The target is an ImpA-related N-terminal family protein from Escherichia coli.

Target sequence: MASNANFISQFVMGGDPCTYKESGELQAEMSKLTHPARPDVDWRRVEKLSLALFRQNGVELQTQVCYVLAITRRQGLAGMADGLGSLDILLQRWADFWPVQVHSRISLLSWVTEKMQQALRTLDIQYQDSAADLPLCTASFRHRNHAATV

Starting binder: RRRRERRELRERRRRLRRLLRRRSDDDDDDEEDEEEQRRELFDKLEDLAEELEEEEKRGGDGGDDDDRPARDLYERVFRILIRFFERFLKRLE

Backbone model:
């Protein structure tokens, strides 16, 4: 199946995913982003756990923003476009979102926006002179994957 | 034609910025913490849009050396982000 934003429409909207073990595993992986030892996040695992939650629980915003960040980190700008597009598609069902509270939704969107902005900053190097052999593909995120960010 | 598309996108971004500022002012009677969160989100989205626009503009600066694949991706992301902003604002009404 081609990777695109429309894939998200195949899933129903879900509620709080906390009863699924994949939710706990996802949270543990994402906690690495604030860990002082700067462990590498396994973004492929984040993507797999997110998709498992979509299938079992349905789509909810907390897992969705983790998925968006994961495909941005793995696919660069193409992943960012697909991720933002998927969020845009989900807006049609805003009334059905979990978390229910608007402030929680805003916090999640703020978080992923900040993380995408941080990922984009690693791409700035691609537009500089080729003083280093920088790839033109969006894989340049790997040069700065372990930047400590809160 | 590309120049016209870029000017149109910049105009949509400016219009979006004006809408964001008016909505913040109009919602002053709402709960202050939630309004501050909304302003912070919109500032972050605006910052991301500005960085994408700057990267897209810098990539198109060369003229001769064609960075088209990377520049096209920046423009695509920027367009989707602006559309997301416009639709997100409608959901907050």
């Amino acid at each position: 199946m081609a990777s695109n934003a429309n894939f998200i429409s195949q899933f129903v909207m879900g509620g709080d995913p906390c009863t699924y073990k994949e939710s706990g595993e996802l949270q543990a992986e994402m906690s690495k982003l604030t860990h002082p030892a700067r462990p590498d996040v396994d973004w492929r695992r984040v993507e797999k756990l997110s998709l498992a939650l979509f299938r079992q629980n349905g789509v909810e915003l907390q897992t969705q923003v983790c998925y968006v960040l994961a495909i941005t980190r793995r696919q660069g700008l193409a992943g960012m476009a697909d991720g933002l597009g998927s969020l845009d598609i989900l807006l049609q069902r805003w009334a059905d979102f979990w978390p229910v509270q608007v402030h929680s939704r805003i916090s999640l969107l703020s978080w992923v926006t900040e993380k995408m902005q941080q990922a984009l900053r690693t791409l700035d190097i691609q537009y500089q002179d080729s003083a280093a052999d920088l790839p033109l593909c969006t894989a340049s995120f790997r040069h700065r994957n372990h930047a400590a960010t809160v | 034609r590309r120049r016209r598309e870029r000017r149109e996108l910049r105009e949509r971004r400016r219009r979006l910025r004006r809408l964001l500022r008016r909505r913040s002012d109009d919602d002053d009677d709402d709960e202050e913490d939630e309004e501050e969160q909304r302003r912070e989100l919109f500032d972050k989205l605006e910052d991301l849009a500005e960085e994408l626009e700057e990267e897209e503009k810098r990539g198109g600066d060369g003229g001769d050396d064609d960075d088209r694949p990377a520049r096209d991706l920046y423009e695509r992301v920027f367009r989707i982000l602006i559309r997301f902003f416009e639709r997100f604002l409608k959901r907050l009404e």

All structures and outcomes here are computed predictions, with no experimental measurement behind them.

Trial 1 makes the binder swaps L41A, I80F and R87S. Leu41 rests on the target's Ile106, Leu109 and Ser110, Ile80 on its Ala81 and Leu84, and Arg87 pairs with its Asp88. Predicted binding is far weaker, with no reliable placement of the binder. Losing both hydrophobic bulk and a salt bridge may be responsible.

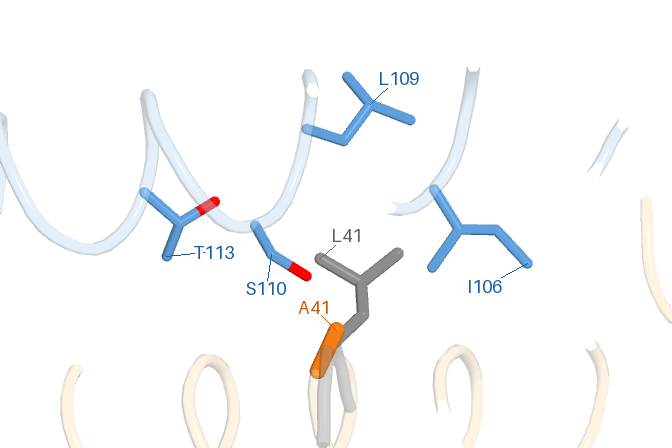
L41A overlaid on the parent's pose, with the old side chain gray, the new one orange, and target Ile106, Leu109, Ser110 and Thr113 blue. Throughout, dashed lines are the polar contacts of just the one model drawn; a bond that most other predictions lack is treated as absent in the text.

Trial 2 tries V77Y, R83N and F84Y. Binder Val77 sits against target Leu77, Met80 and Ala81, Arg83 pairs with target Asp88, and Phe84 covers target Leu87, Asp88, Leu91 and Leu109. The variant comes out far behind in the prediction and finds no settled position. Tyrosine may be too large for the valine's space.

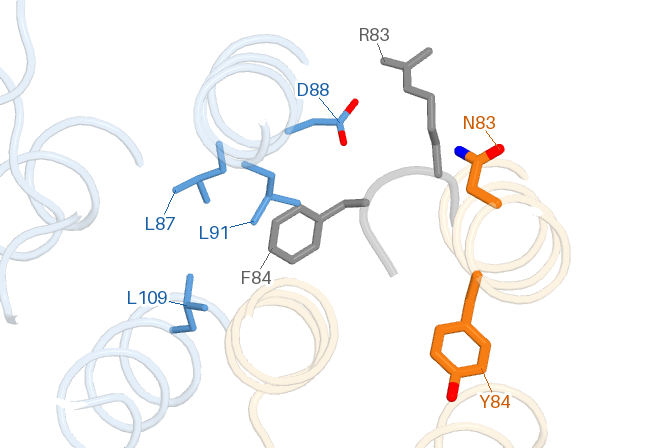
F84Y and R83N overlaid on the parent's pose, beside target Leu87, Asp88, Leu91 and Leu109.

Trial 3 combines E34D, A70G and L92N. Glu34 touches target Val102, Ala70 makes a backbone hydrogen bond to target Tyr127, and Leu92 grazes target Trp94 and Val102. Predicted affinity decreases sharply, and the docking is uncertain. All three replacements favor helices less, which could unsettle the fold.

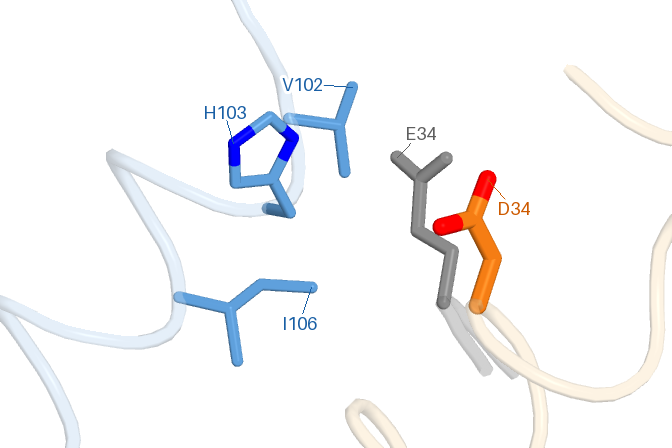
E34D near target Val102, His103 and Ile106.

Trial 4 makes L41I, L45D and F84L. Binder Leu41 and Phe84 share target Leu109, while Leu45 lies on target Thr113. The set is expected to reduce affinity greatly and yields no dependable complex. Burying aspartate's charge where a leucine sat is a plausible cause.

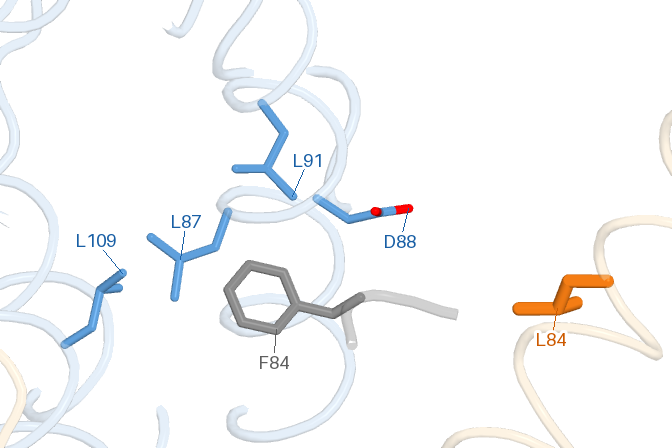
F84L superimposed on the parent, with target Leu87, Asp88, Leu91 and Leu109.

Trial 5 brings Q37S, K44F and R76K. Gln37 hydrogen-bonds to the target's His103 backbone and Ser107, Lys44 lies along its Ser110, Thr113 and Glu114, and Arg76 pairs with its Asp82. Predicted binding is much weaker, with the arrangement unresolved. Serine may fall short of glutamine's partners, and phenylalanine probably suits that polar patch poorly.

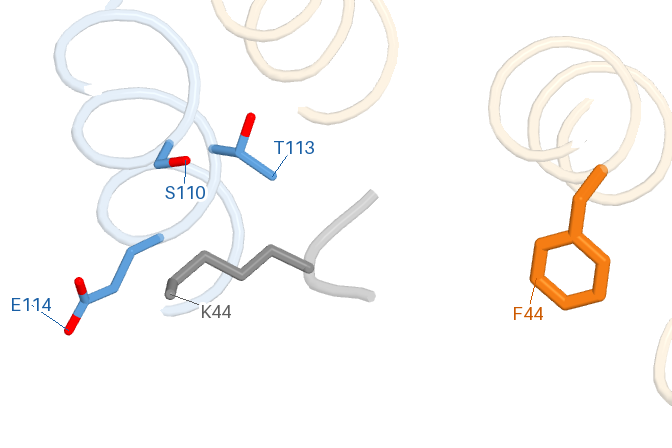
K44F superimposed on the parent, with target Ser110, Thr113 and Glu114.

Trial 6 tests L73V, V77W and F84K. Binder Leu73 touches target Leu77 and Ala78, next to Val77's contacts, while Phe84 lies among target leucines. This design falls far behind in the prediction, without a convincing fit. Crowding by tryptophan or a charge among the leucines could explain it.

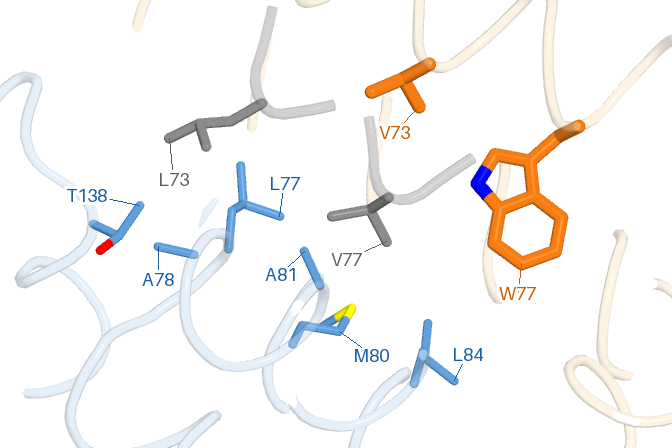
V77W and L73V overlaid on the parent's pose, near target Leu77, Ala78, Met80 and Ala81.

Trial 7 makes E51Y, L52A and R71K. Glu51 bonds with target Gln117 and Arg121, Leu52 meets target Leu120, and Arg71 has no lasting partner. Predicted affinity decreases steeply, and no trustworthy pose emerges. The likely costs are the missing acid opposite Arg121 and less cover for Leu120.

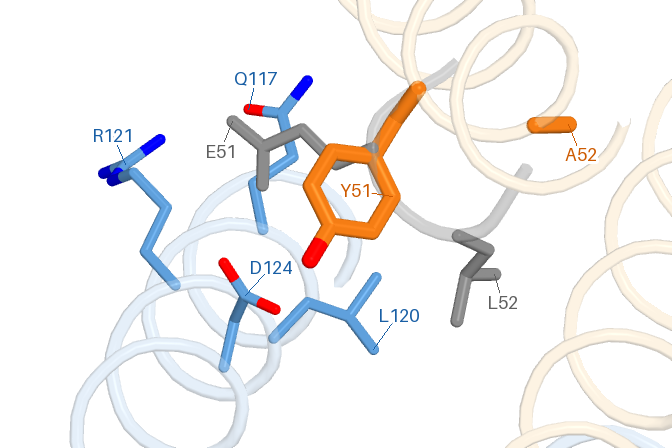
E51Y and L52A with target Gln117, Leu120, Arg121 and Asp124.

Trial 8 groups E34D, Q37R and F88R. Glu34 and Gln37 meet the target around Val102 and His103, and Phe88 nestles against its Leu91, Trp94 and Leu109. Predicted binding is far weaker, leaving the new contacts unclear. Arginine is probably a poor match for the phenylalanine's hydrophobic site.

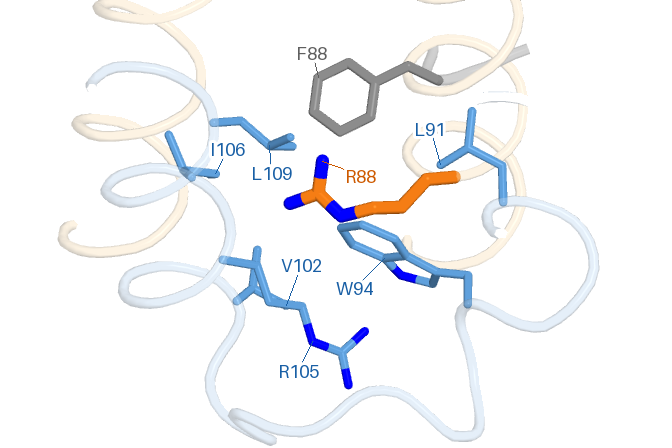
F88R overlaid on the parent's pose, near target Leu91, Trp94, Arg105 and Leu109.

Trial 9 tries E51D, E55F and A70R. Glu51 engages target Gln117 and Arg121, Glu55 sits close to the like-charged target Asp124, and Ala70 touches target Tyr127. The variant comes out ahead in the prediction and replaces the starting design as the parent.

Asp51 keeps both polar links, Phe55 spreads over target Leu120, Arg121 and Asp124, and Arg70 hydrogen-bonds to Tyr127. Binder Lys44 also gains a salt bridge to target Glu114. Trading charge repulsion for aromatic packing is an attractive explanation, though no swap is tested alone.

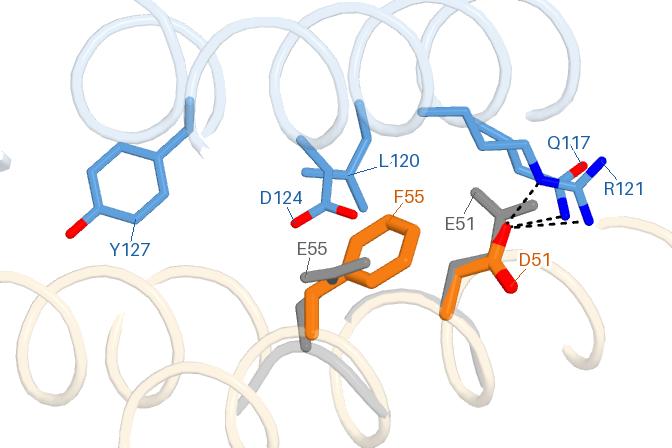
E51D and E55F with target Gln117, Leu120, Arg121, Asp124 and Tyr127.

Trial 10 applies D66N, R83K and R87Q. Asp66 has no regular target contact, while both arginines pair with target Asp88. Predicted affinity decreases. Lys83 preserves its salt bridge, but Gln87 only brushes target Asp88 and Gln92, suggesting that this acid is better served by two positive partners.

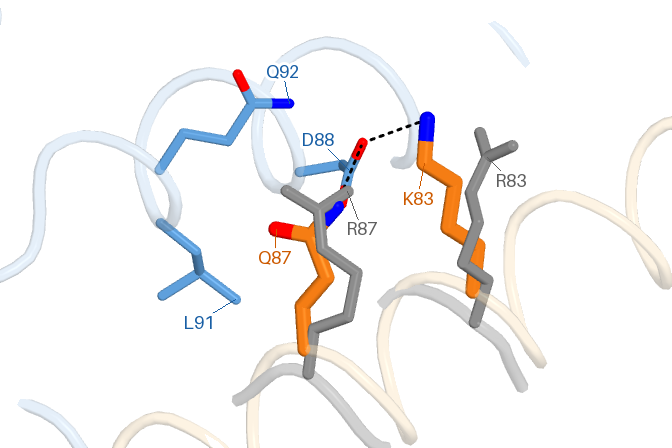
R87Q and R83K beside target Asp88, Leu91 and Gln92.

Trial 11 makes D51E, D67G and R83D. Asp51 holds target Gln117 and Arg121, Asp67 has no consistent partner, and Arg83 pairs with target Asp88. Predicted binding is much weaker than the parent's. Glu51 retains its polar links, whereas Asp83 loses touch with the target. Placing an acid near Asp88 is the likelier problem, though glycine may also loosen the helix.

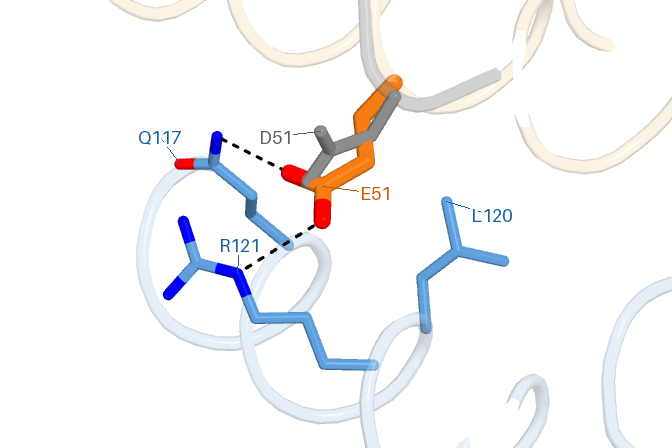
D51E with target Gln117, Leu120 and Arg121.

Trial 12 combines Q37E, D51E and D65E. Gln37 hydrogen-bonds to the target's His103 backbone and touches its Ile106, Asp51 links to its Gln117 and Arg121, and Asp65 makes no stable contact. These swaps are expected to reduce affinity substantially. Glu37 loses the backbone bond, plausibly because it lacks glutamine's amide donor. Glu51 loses its hydrogen bond and salt bridge, but it kept both in trial 11, so its length alone does not explain that.

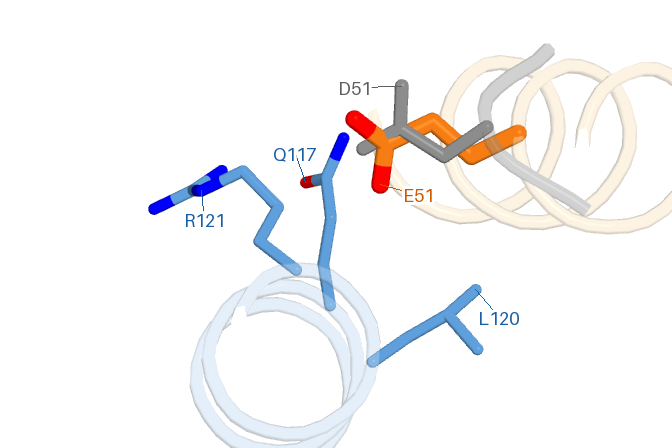
D51E beside target Gln117, Leu120 and Arg121.

Trial 13 tests F55L, R70N and R83S. Phe55 covers target Leu120, Arg121 and Asp124, Arg70 bonds to target Tyr127, and Arg83 to target Asp88. The design comes out behind in the prediction. Leu55 no longer reaches Arg121, Asn70 leaves Tyr127, and Ser83 offers a hydrogen bond in place of the salt bridge. Each shorter side chain seems to give something up.

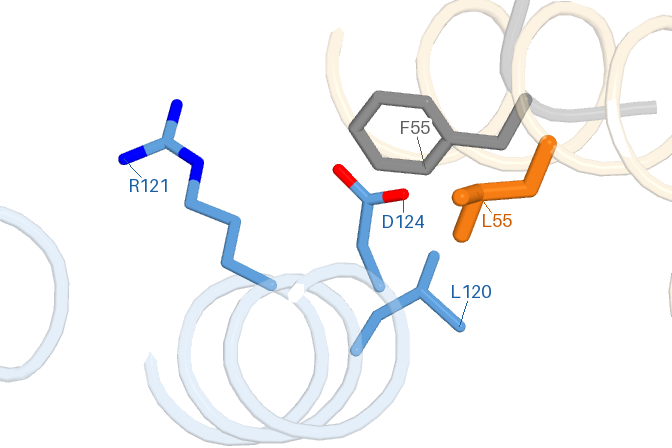
F55L against target Leu120, Arg121 and Asp124.

Trial 14 makes G62R, F84V and R91E. Gly62 is a loop residue with no steady partner, Phe84 covers target Asp88 and nearby leucines, and binder Arg91 touches target Trp94 and bonds to the target's Leu91 backbone. Predicted affinity increases, and this becomes the parent.

Arg62 now lies against target Tyr127 and hydrogen-bonds to it, while binder Arg58 picks up target Asp124. Val84 keeps only Asp88, Glu91 keeps only Trp94, and binder Leu81 leaves target Leu84. The added contacts around Tyr127 may outweigh these losses, so the result does not show that valine itself helps.

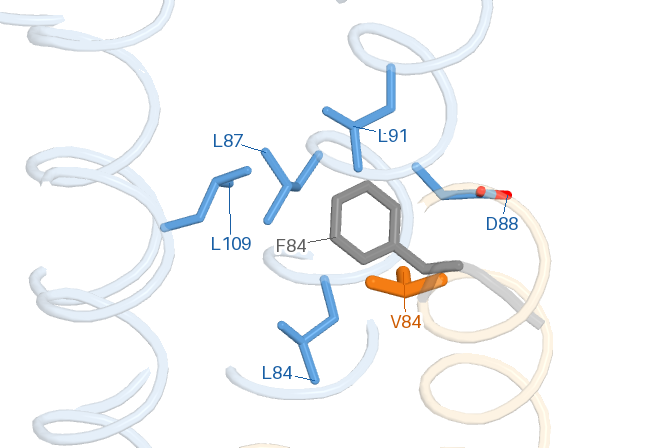
F84V among target Leu84, Leu87, Asp88, Leu91 and Leu109.

Trial 15 tries D66R, R76A and I80A. Asp66 has no persistent contact, Arg76 meets target Ala81 and Asp82, and Ile80 covers target Ala81 and Leu84. Predicted binding is far weaker. Ala76 loses the salt bridge and Ala80 holds only Leu84, while binder Phe55 shifts its contacts. The target's small Ala81 probably needs larger side chains opposite it to fill the gap.

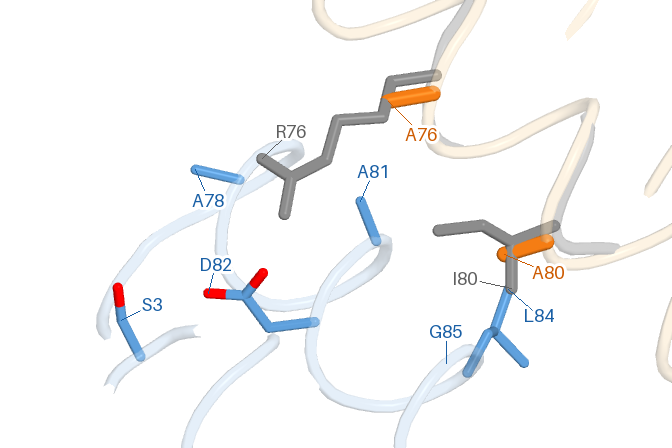
I80A and R76A near target Ala81, Asp82, Leu84 and Gly85.

Trial 16 brings Q37P, L48M and E91L. Gln37 bonds to target His103 and Ser107, Leu48 sits on target Thr113, Met116 and Gln117, and Glu91 touches target Trp94. The prediction puts it behind the parent. Pro37 loses both hydrogen bonds, Met48 trades Thr113 for target Leu120, and binder Leu91 adds contact with the target's Leu91. The lost bonds and proline's strain on a helix may outweigh the new packing.

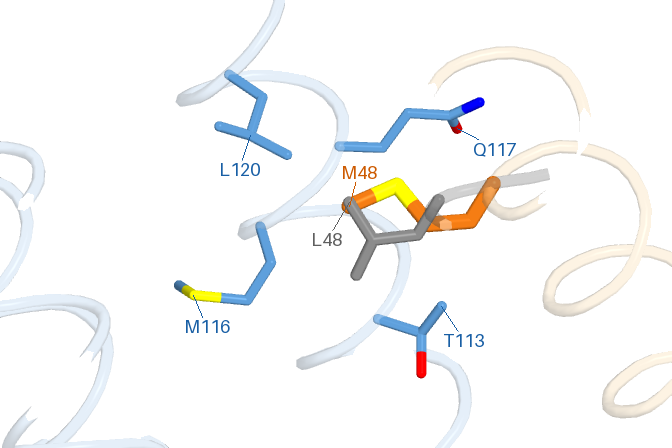
L48M with target Thr113, Met116, Gln117 and Leu120.

The best design is that of trial 14, carrying E51D, E55F, G62R, A70R, F84V and R91E. Its interface is modelled with confidence, and its predicted binding is far stronger than the starting design's.

Final sequence: RRRRERRELRERRRRLRRLLRRRSDDDDDDEEDEEEQRRELFDKLEDLAEDLEEFEKRGGDRGDDDDRPRRDLYERVFRILIRVFERFLKELE

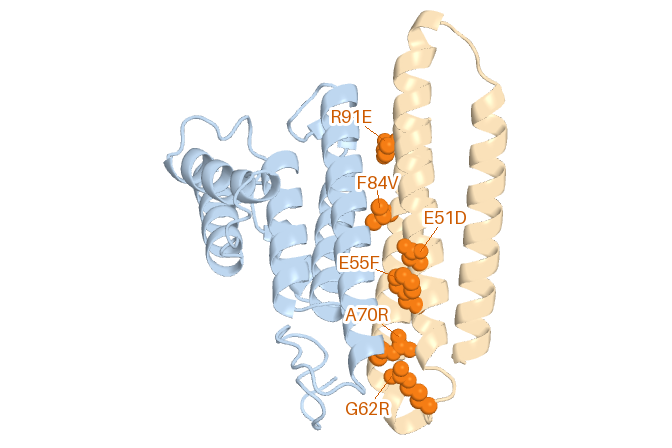
The final complex, with the target pale blue, the binder pale orange and the changed side chains as orange spheres.

The predictions favor two binder helices with a hydrophobic center: Leu41, Leu45, Leu48 and Leu52 along the target's Ile106 to Leu120 stretch, and Leu73, Val77, Ile80 and Phe88 across its Leu77 to Leu91 stretch. Binder position 84 tolerates valine, at least alongside its companion swaps.

Around that center, they favor an amide at binder position 37 for target His103 and Ser107, an acid at 51 for target Arg121, and an aromatic ring at 55 over target Leu120. Positive side chains suit 44, 76 and the 83/87 pair, facing target Glu114, Asp82 and Asp88 respectively, and long arginines at 62 and 70 reach target Tyr127.

Since the swaps come in groups, each preference is an inference. On that basis, avoid acids facing target Asp88 or Asp124, charges in the hydrophobic center, bulky rings at binder position 77, alanine in place of large packing residues, and glycine or proline within the contacting helices.